The target is an archaeal MoaD/ThiS family protein.

Target sequence: MHIEVLCFGPLAEALGWRNRQVILPDAARIIDLVSQLGIEVWNTAGLAFAINGEMATSDSILTEGMEVALLPPLSGG

Starting minibinder: SAAARRRRERRAFARELRPIFLERREELARATPRDLDEFRAELLGRARSGVQRRFARFLVAILRIEGGPDGVDEALRRIDKRIAA

Every structure and outcome below comes from computational prediction, not from an experiment.

The first design, I65L/E66D, had weaker predicted binding than the starting binder. In the binder's third helix, Leu65 kept isoleucine's contacts with target Phe8, Leu71 and Pro72 and added Leu74. Asp66 preserved glutamate's hydrogen bond to the target's Gly9 backbone and its salt bridge to Arg18, but the shorter side chain no longer lay against Phe8. That lost packing may have mattered, though the two replacements were not tested separately.

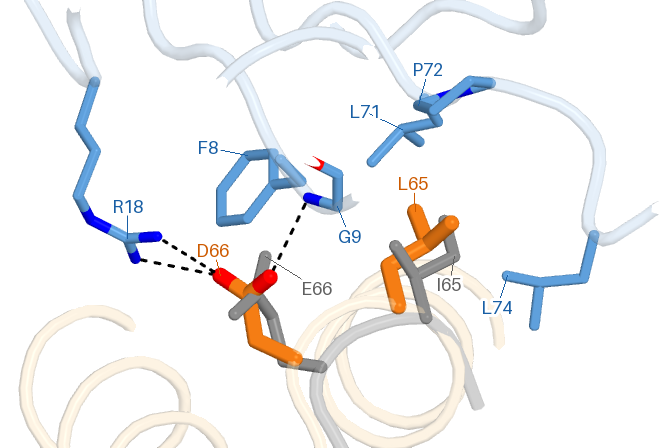
I65L/E66D beside target Phe8, Gly9, Arg18 and Leu71, with old side chains in gray, new ones in orange and target residues in blue. The close-ups each come from a single predicted structure, whose polar contacts are dashed; the text counts only contacts that most of the models share.

K81Y/R82V, in the fourth helix, underperformed the parent by a wide margin in silico. Lys81 had formed a salt bridge with target Glu67, which tyrosine could only rest against. Arg82 had hydrogen-bonded to the target's Asn52 backbone and paired with Glu54, whereas valine made no lasting contact. Removing two positive charges from beside an acidic surface was the likely cost.

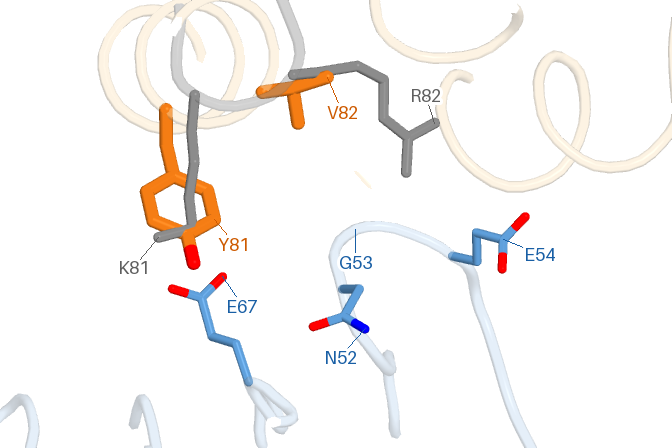
K81Y/R82V with target Asn52, Gly53, Glu54 and Glu67.

With F58L/E74N, predicted binding was much weaker. Binder Phe58 had covered a patch formed by target Ala50, Gly53, Met55, Ala69 and Leu71, while binder Glu74 leaned on Phe8. The variant could not be placed reliably on the target, so its contacts are unknown. Leucine may be too small to replace that broad ring, but the change at position 74 could also have contributed.

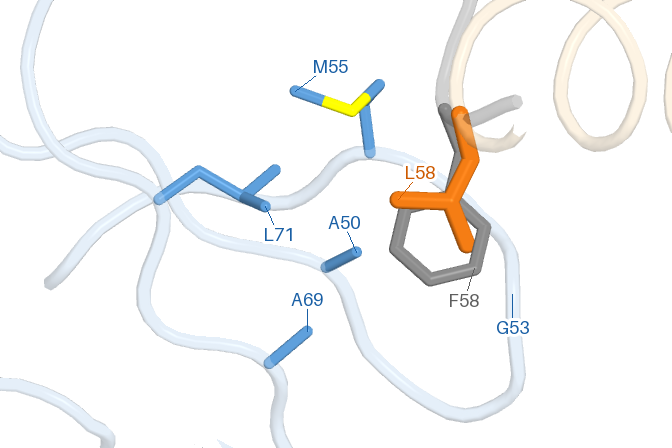
F58L with target Ala50, Gly53, Met55, Ala69 and Leu71.

R82K on its own weakened predicted binding. Lysine kept the hydrogen bond to the target's Asn52 backbone but lost both the packing and the salt bridge with Glu54. Positive charge alone was apparently not enough: arginine's longer side chain ends in a flat guanidinium group that can serve several partners at once.

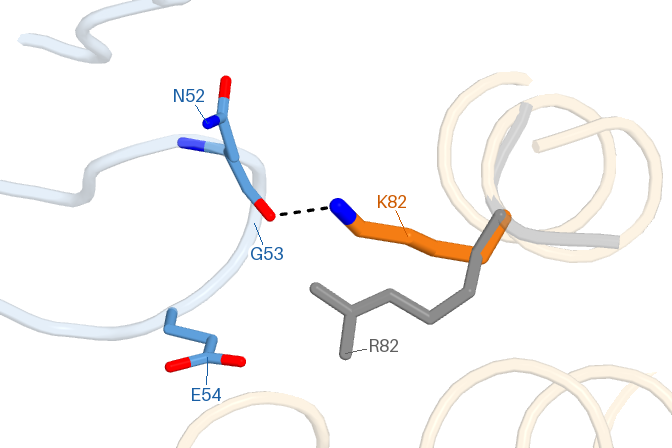
R82K with target Asn52, Gly53 and Glu54.

R10L/E66Y fell far below the parent in silico. In the first helix, Leu10 gave up arginine's salt bridge to target Glu54 and only grazed that residue and Asn52. Tyr66 still contacted target Phe8 and Gly9, but offered Arg18 a hydrogen bond in place of a salt bridge. Binder Arg82 also lost its pairing with Glu54, and binder Arg77 ended up near the target's Arg18, so poorer charge matching probably hurt on both sides of the site.

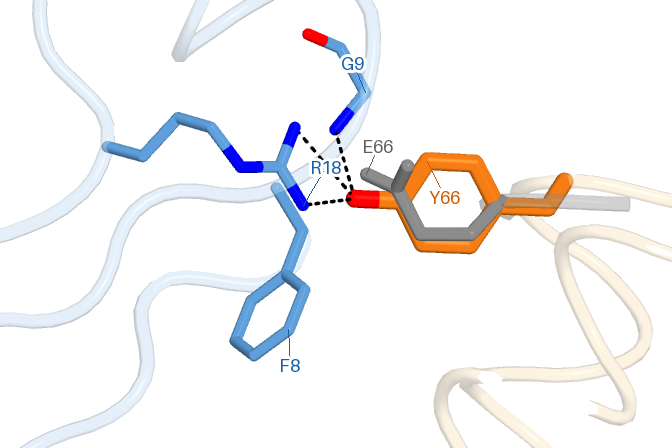
E66Y with target Phe8, Gly9 and Arg18.

R57E gave stronger predicted binding and became the new parent. Both the arginine and the glutamate at this third-helix position merely brushed target Met55, so direct contacts do not explain the gain. One possibility is that a negative charge steadied a helix rich in arginines.

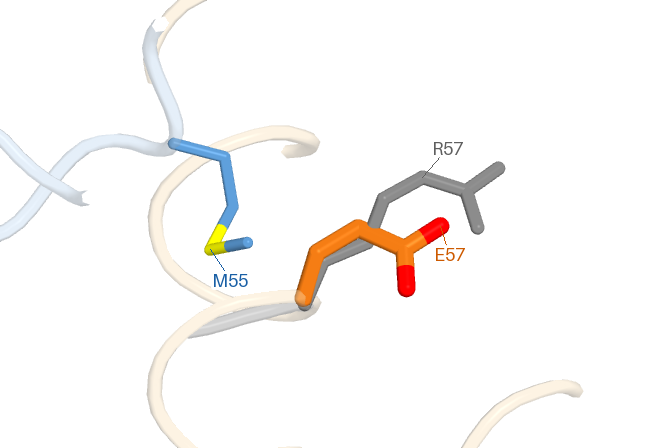
R57E beside target Met55.

R48L left predicted binding essentially unchanged, and the parent kept its arginine. This position lies in a binder loop, where neither side chain made sustained contact with the target. Trading charge for a hydrophobic group presumably mattered little there.

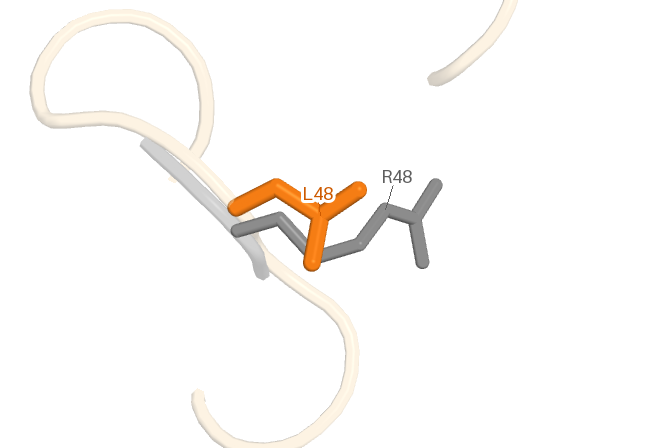
R48L, with no target residue near enough to be drawn.

V51D/I62V outperformed the parent in silico, and both third-helix replacements were carried forward. Val51 had rested against target Glu54, and aspartate now put a like charge next to it, which would ordinarily be unfavorable. Val62 touched target Phe8 just as isoleucine had. Elsewhere on the binder, Arg54 gained packing against target Met55, while Arg10 lost its salt bridge to Glu54. These mixed changes offer no clear explanation, and neither replacement can be credited alone.

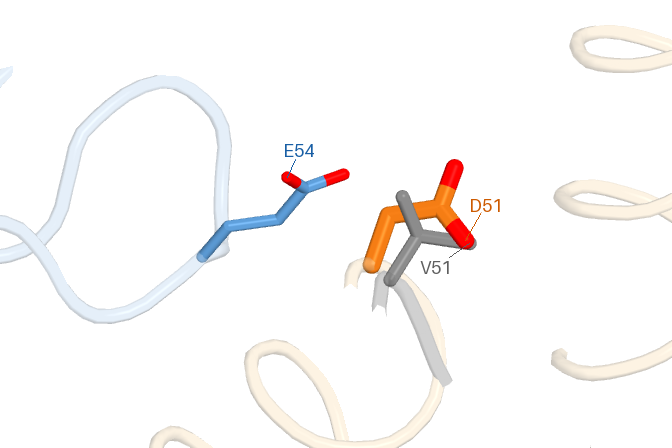
V51D beside target Glu54.

Predicted binding dropped sharply with R82Q. The neutral glutamine hardly reached target Asn52, giving up arginine's backbone hydrogen bond there and all its contacts with Glu54. Binder Arg10 regained its salt bridge to Glu54 and binder Asp51 settled against that residue, but this did not compensate. Together with the lysine result, it suggested that position 82 depended on both reach and charge.

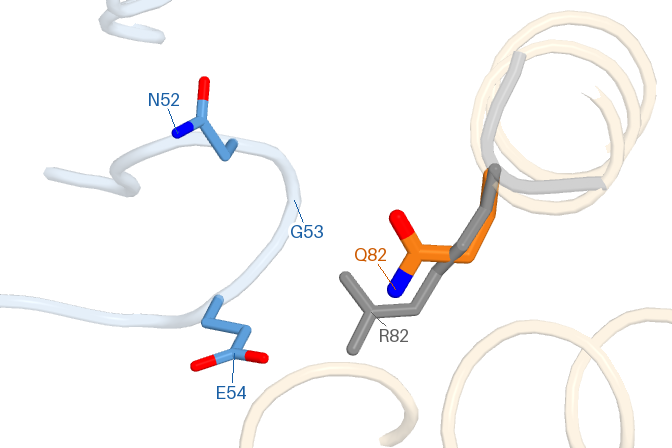
R82Q with target Asn52, Gly53 and Glu54.

A61I/E66Y underperformed badly in silico. Binder Ala61 had made only glancing contact with target Leu71, while Glu66 had engaged Phe8, Gly9 and Arg18. No trustworthy binding arrangement emerged for the variant. Isoleucine might have crowded the third helix against the target, and tyrosine could not supply the negative charge for Arg18, but their separate effects are unknown.

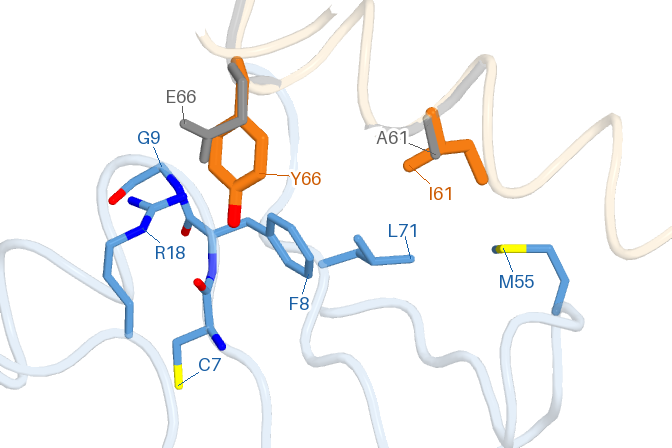
A61I/E66Y laid onto the parent's pose, with target Phe8, Gly9, Arg18, Met55 and Leu71.

For I65M/R82K, predicted binding was also far weaker. Met65 touched the same target residues as Ile65 did in this parent: Phe8, Leu71, Pro72 and Leu74. Lys82 kept the Asn52 backbone hydrogen bond and, this time, the Glu54 salt bridge, losing only its packing on Glu54, while binder Arg10 gained a salt bridge there. Such modest changes do not account for so large a drop. R82K had already been unfavorable alone, and flexible methionine may have fitted less snugly than branched isoleucine.

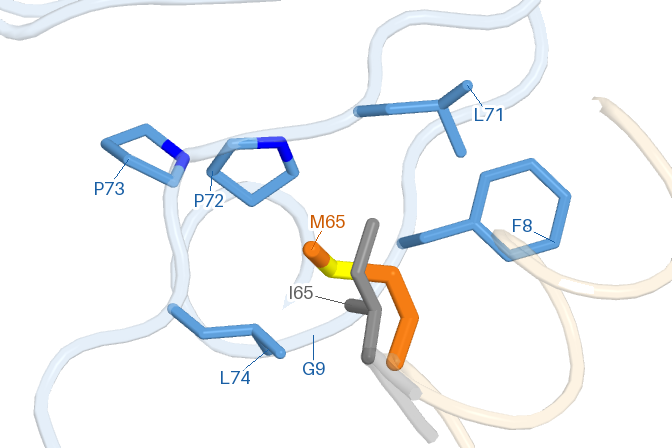
I65M with target Phe8, Gly9, Leu71, Pro72 and Leu74.

The single replacement E66Q made predicted binding much weaker. Glutamine retained the hydrogen bond to the target's Gly9 backbone but lost the Arg18 salt bridge and the contact with Phe8. Farther away, binder Arg54 let go of target Met55, although binder Asp51 gained contact with Glu54. Because glutamine is nearly the same size as glutamate, the result pointed to the importance of negative charge here.

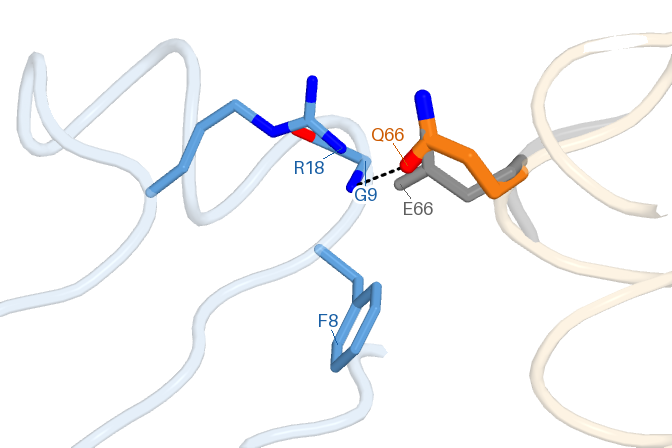
E66Q with target Phe8, Gly9 and Arg18.

R54K performed about as well as the parent in silico and was not kept. Lysine at this third-helix position preserved the packing against target Glu54 and Met55, along with a hydrogen bond between the binder's backbone and that of Met55. The salt bridge to Glu54 disappeared, while binder Asp51 moved against that glutamate. This ion pair seemed dispensable as long as a long, basic side chain maintained the packing.

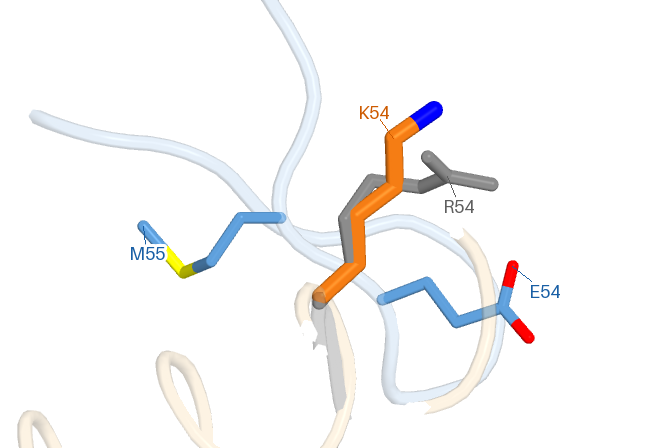
R54K with target Glu54 and Met55.

D51Y led to weaker predicted binding. Tyrosine removed the like charge beside target Glu54 and lay against that residue, and binder Arg10 recovered its salt bridge to it. Both changes look helpful, so the contacts leave the loss unexplained. A bulky ring may simply suit this polar spot poorly.

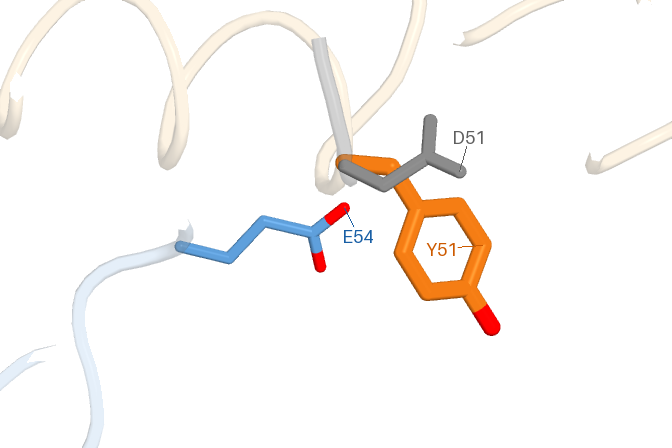
D51Y beside target Glu54.

K81F heavily underperformed the parent in silico. Lysine's salt bridge to target Glu67 was replaced by a marginal contact from phenylalanine, and a new contact between binder Asp51 and target Glu54 did not offset it. As with the earlier tyrosine, an uncharged ring was probably a poor partner for a carboxylate, and this time no second replacement clouded the result.

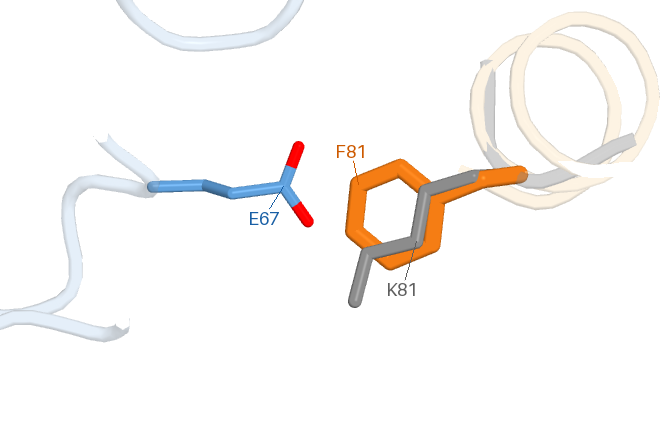
K81F beside target Glu67.

F58Y/A61F produced far weaker predicted binding. Tyr58 covered the same target patch as phenylalanine, and Phe61 reached target Ala48, Met55 and Leu71, where alanine had scarcely touched Leu71. More contact did not mean a better fit. The tyrosine hydroxyl may have been buried without a partner, or the extra ring may have disturbed the seating of the helix.

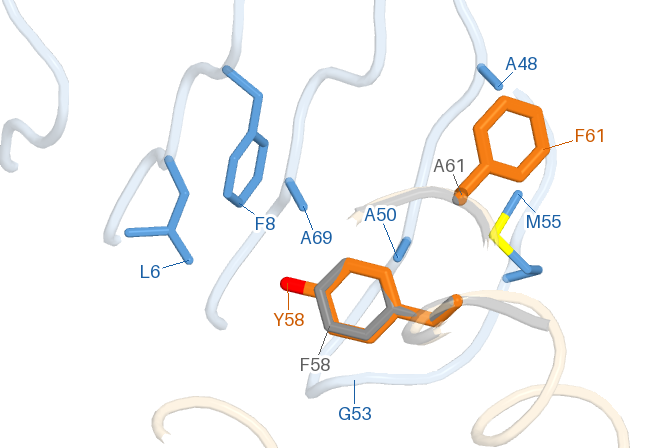
F58Y/A61F with target residues including Phe8, Ala48, Ala50, Met55 and Ala69.

A61I/V62F likewise fell well short of the parent in silico. In the parent, binder Ala61 sat at the edge of target Leu71 and Val62 lay against Phe8. With both enlarged, the prediction settled on no dependable complex. Crowding is a plausible cause, consistent with the other designs that enlarged position 61, though each included a second replacement.

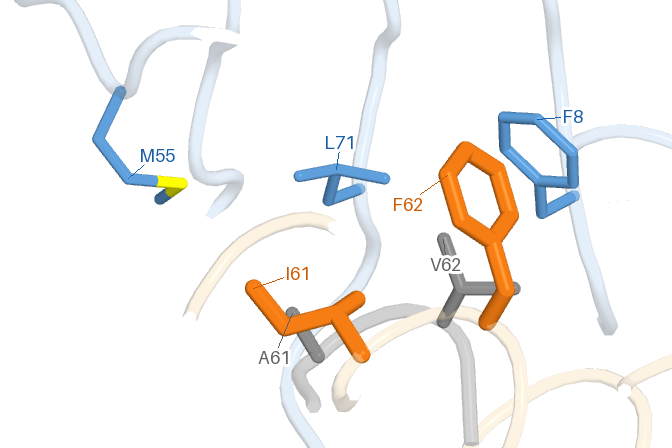
A61I/V62F with target Phe8, Met55 and Leu71.

D51S/R78Q strengthened predicted binding, and both replacements were kept. Ser51 exchanged the like-charge encounter with target Glu54 for a hydrogen bond. In the fourth helix, Gln78 gave up arginine's packing on target Leu6 and its salt bridge to Glu67, only skimming those residues and Phe8. Binder Arg10 now packed and paired with Glu54 and hydrogen-bonded to the Asn52 backbone, while binder Arg82 left Glu54 and paired with Glu67. This rearranged polar network may explain the gain, which cannot be assigned to either replacement alone.

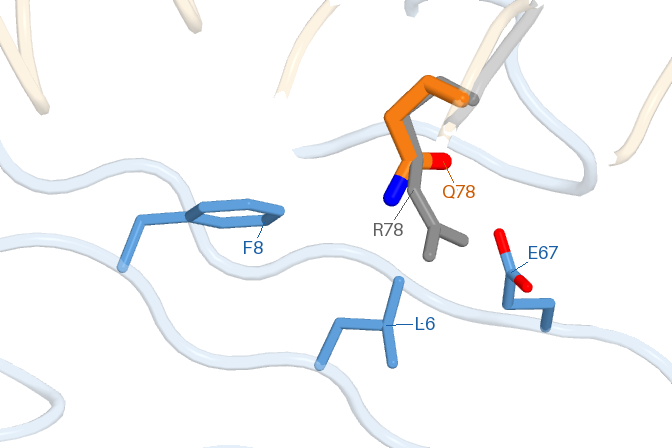
R78Q with target Leu6, Phe8 and Glu67.

That design was the best overall. It carried V51S, R57E, I62V and R78Q relative to the starting binder, and it far outperformed the start in silico, with a confidently modelled interface.

Final sequence: SAAARRRRERRAFARELRPIFLERREELARATPRDLDEFRAELLGRARSGSQRRFAEFLVAVLRIEGGPDGVDEALRQIDKRIAA

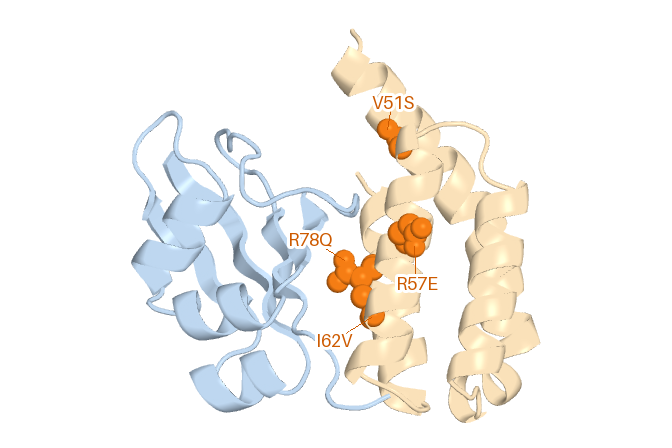
The whole final complex, with the target in pale blue, the binder in pale orange and side chains that differ from the start as orange spheres.

For this target, the predictions favor a closely fitted hydrophobic center supplied by the binder's third helix. Phe58 covered the target patch around Ala50, Met55, Ala69 and Leu71, with Phe55 against target Gly53. Val62 and Ile65 met target Phe8, and Ile65 extended to Leu71 and Pro72. Keeping phenylalanine at 58, alanine at 61 and compact, branched side chains at 62 and 65 looks safest, although all the evidence at these positions came from paired replacements.

Around that center, the predictions favor specific polar partners. Binder position 66 did best as glutamate, which reached target Phe8, Gly9 and Arg18 together. Position 81 favored lysine opposite target Glu67, and position 82 favored arginine, able to bind the target's Asn52 backbone and a nearby glutamate. In the best design, binder Arg10 and a small, polar Ser51 both engaged target Glu54. Binder position 54 accepted either arginine or lysine, and glutamate was preferred to arginine at 57 despite little direct contact.

The predictions argue against added bulk at binder positions 61 and 62, aromatic rings at 51 and 81, removing the charge at 66, and swapping the arginine at 82, even for lysine.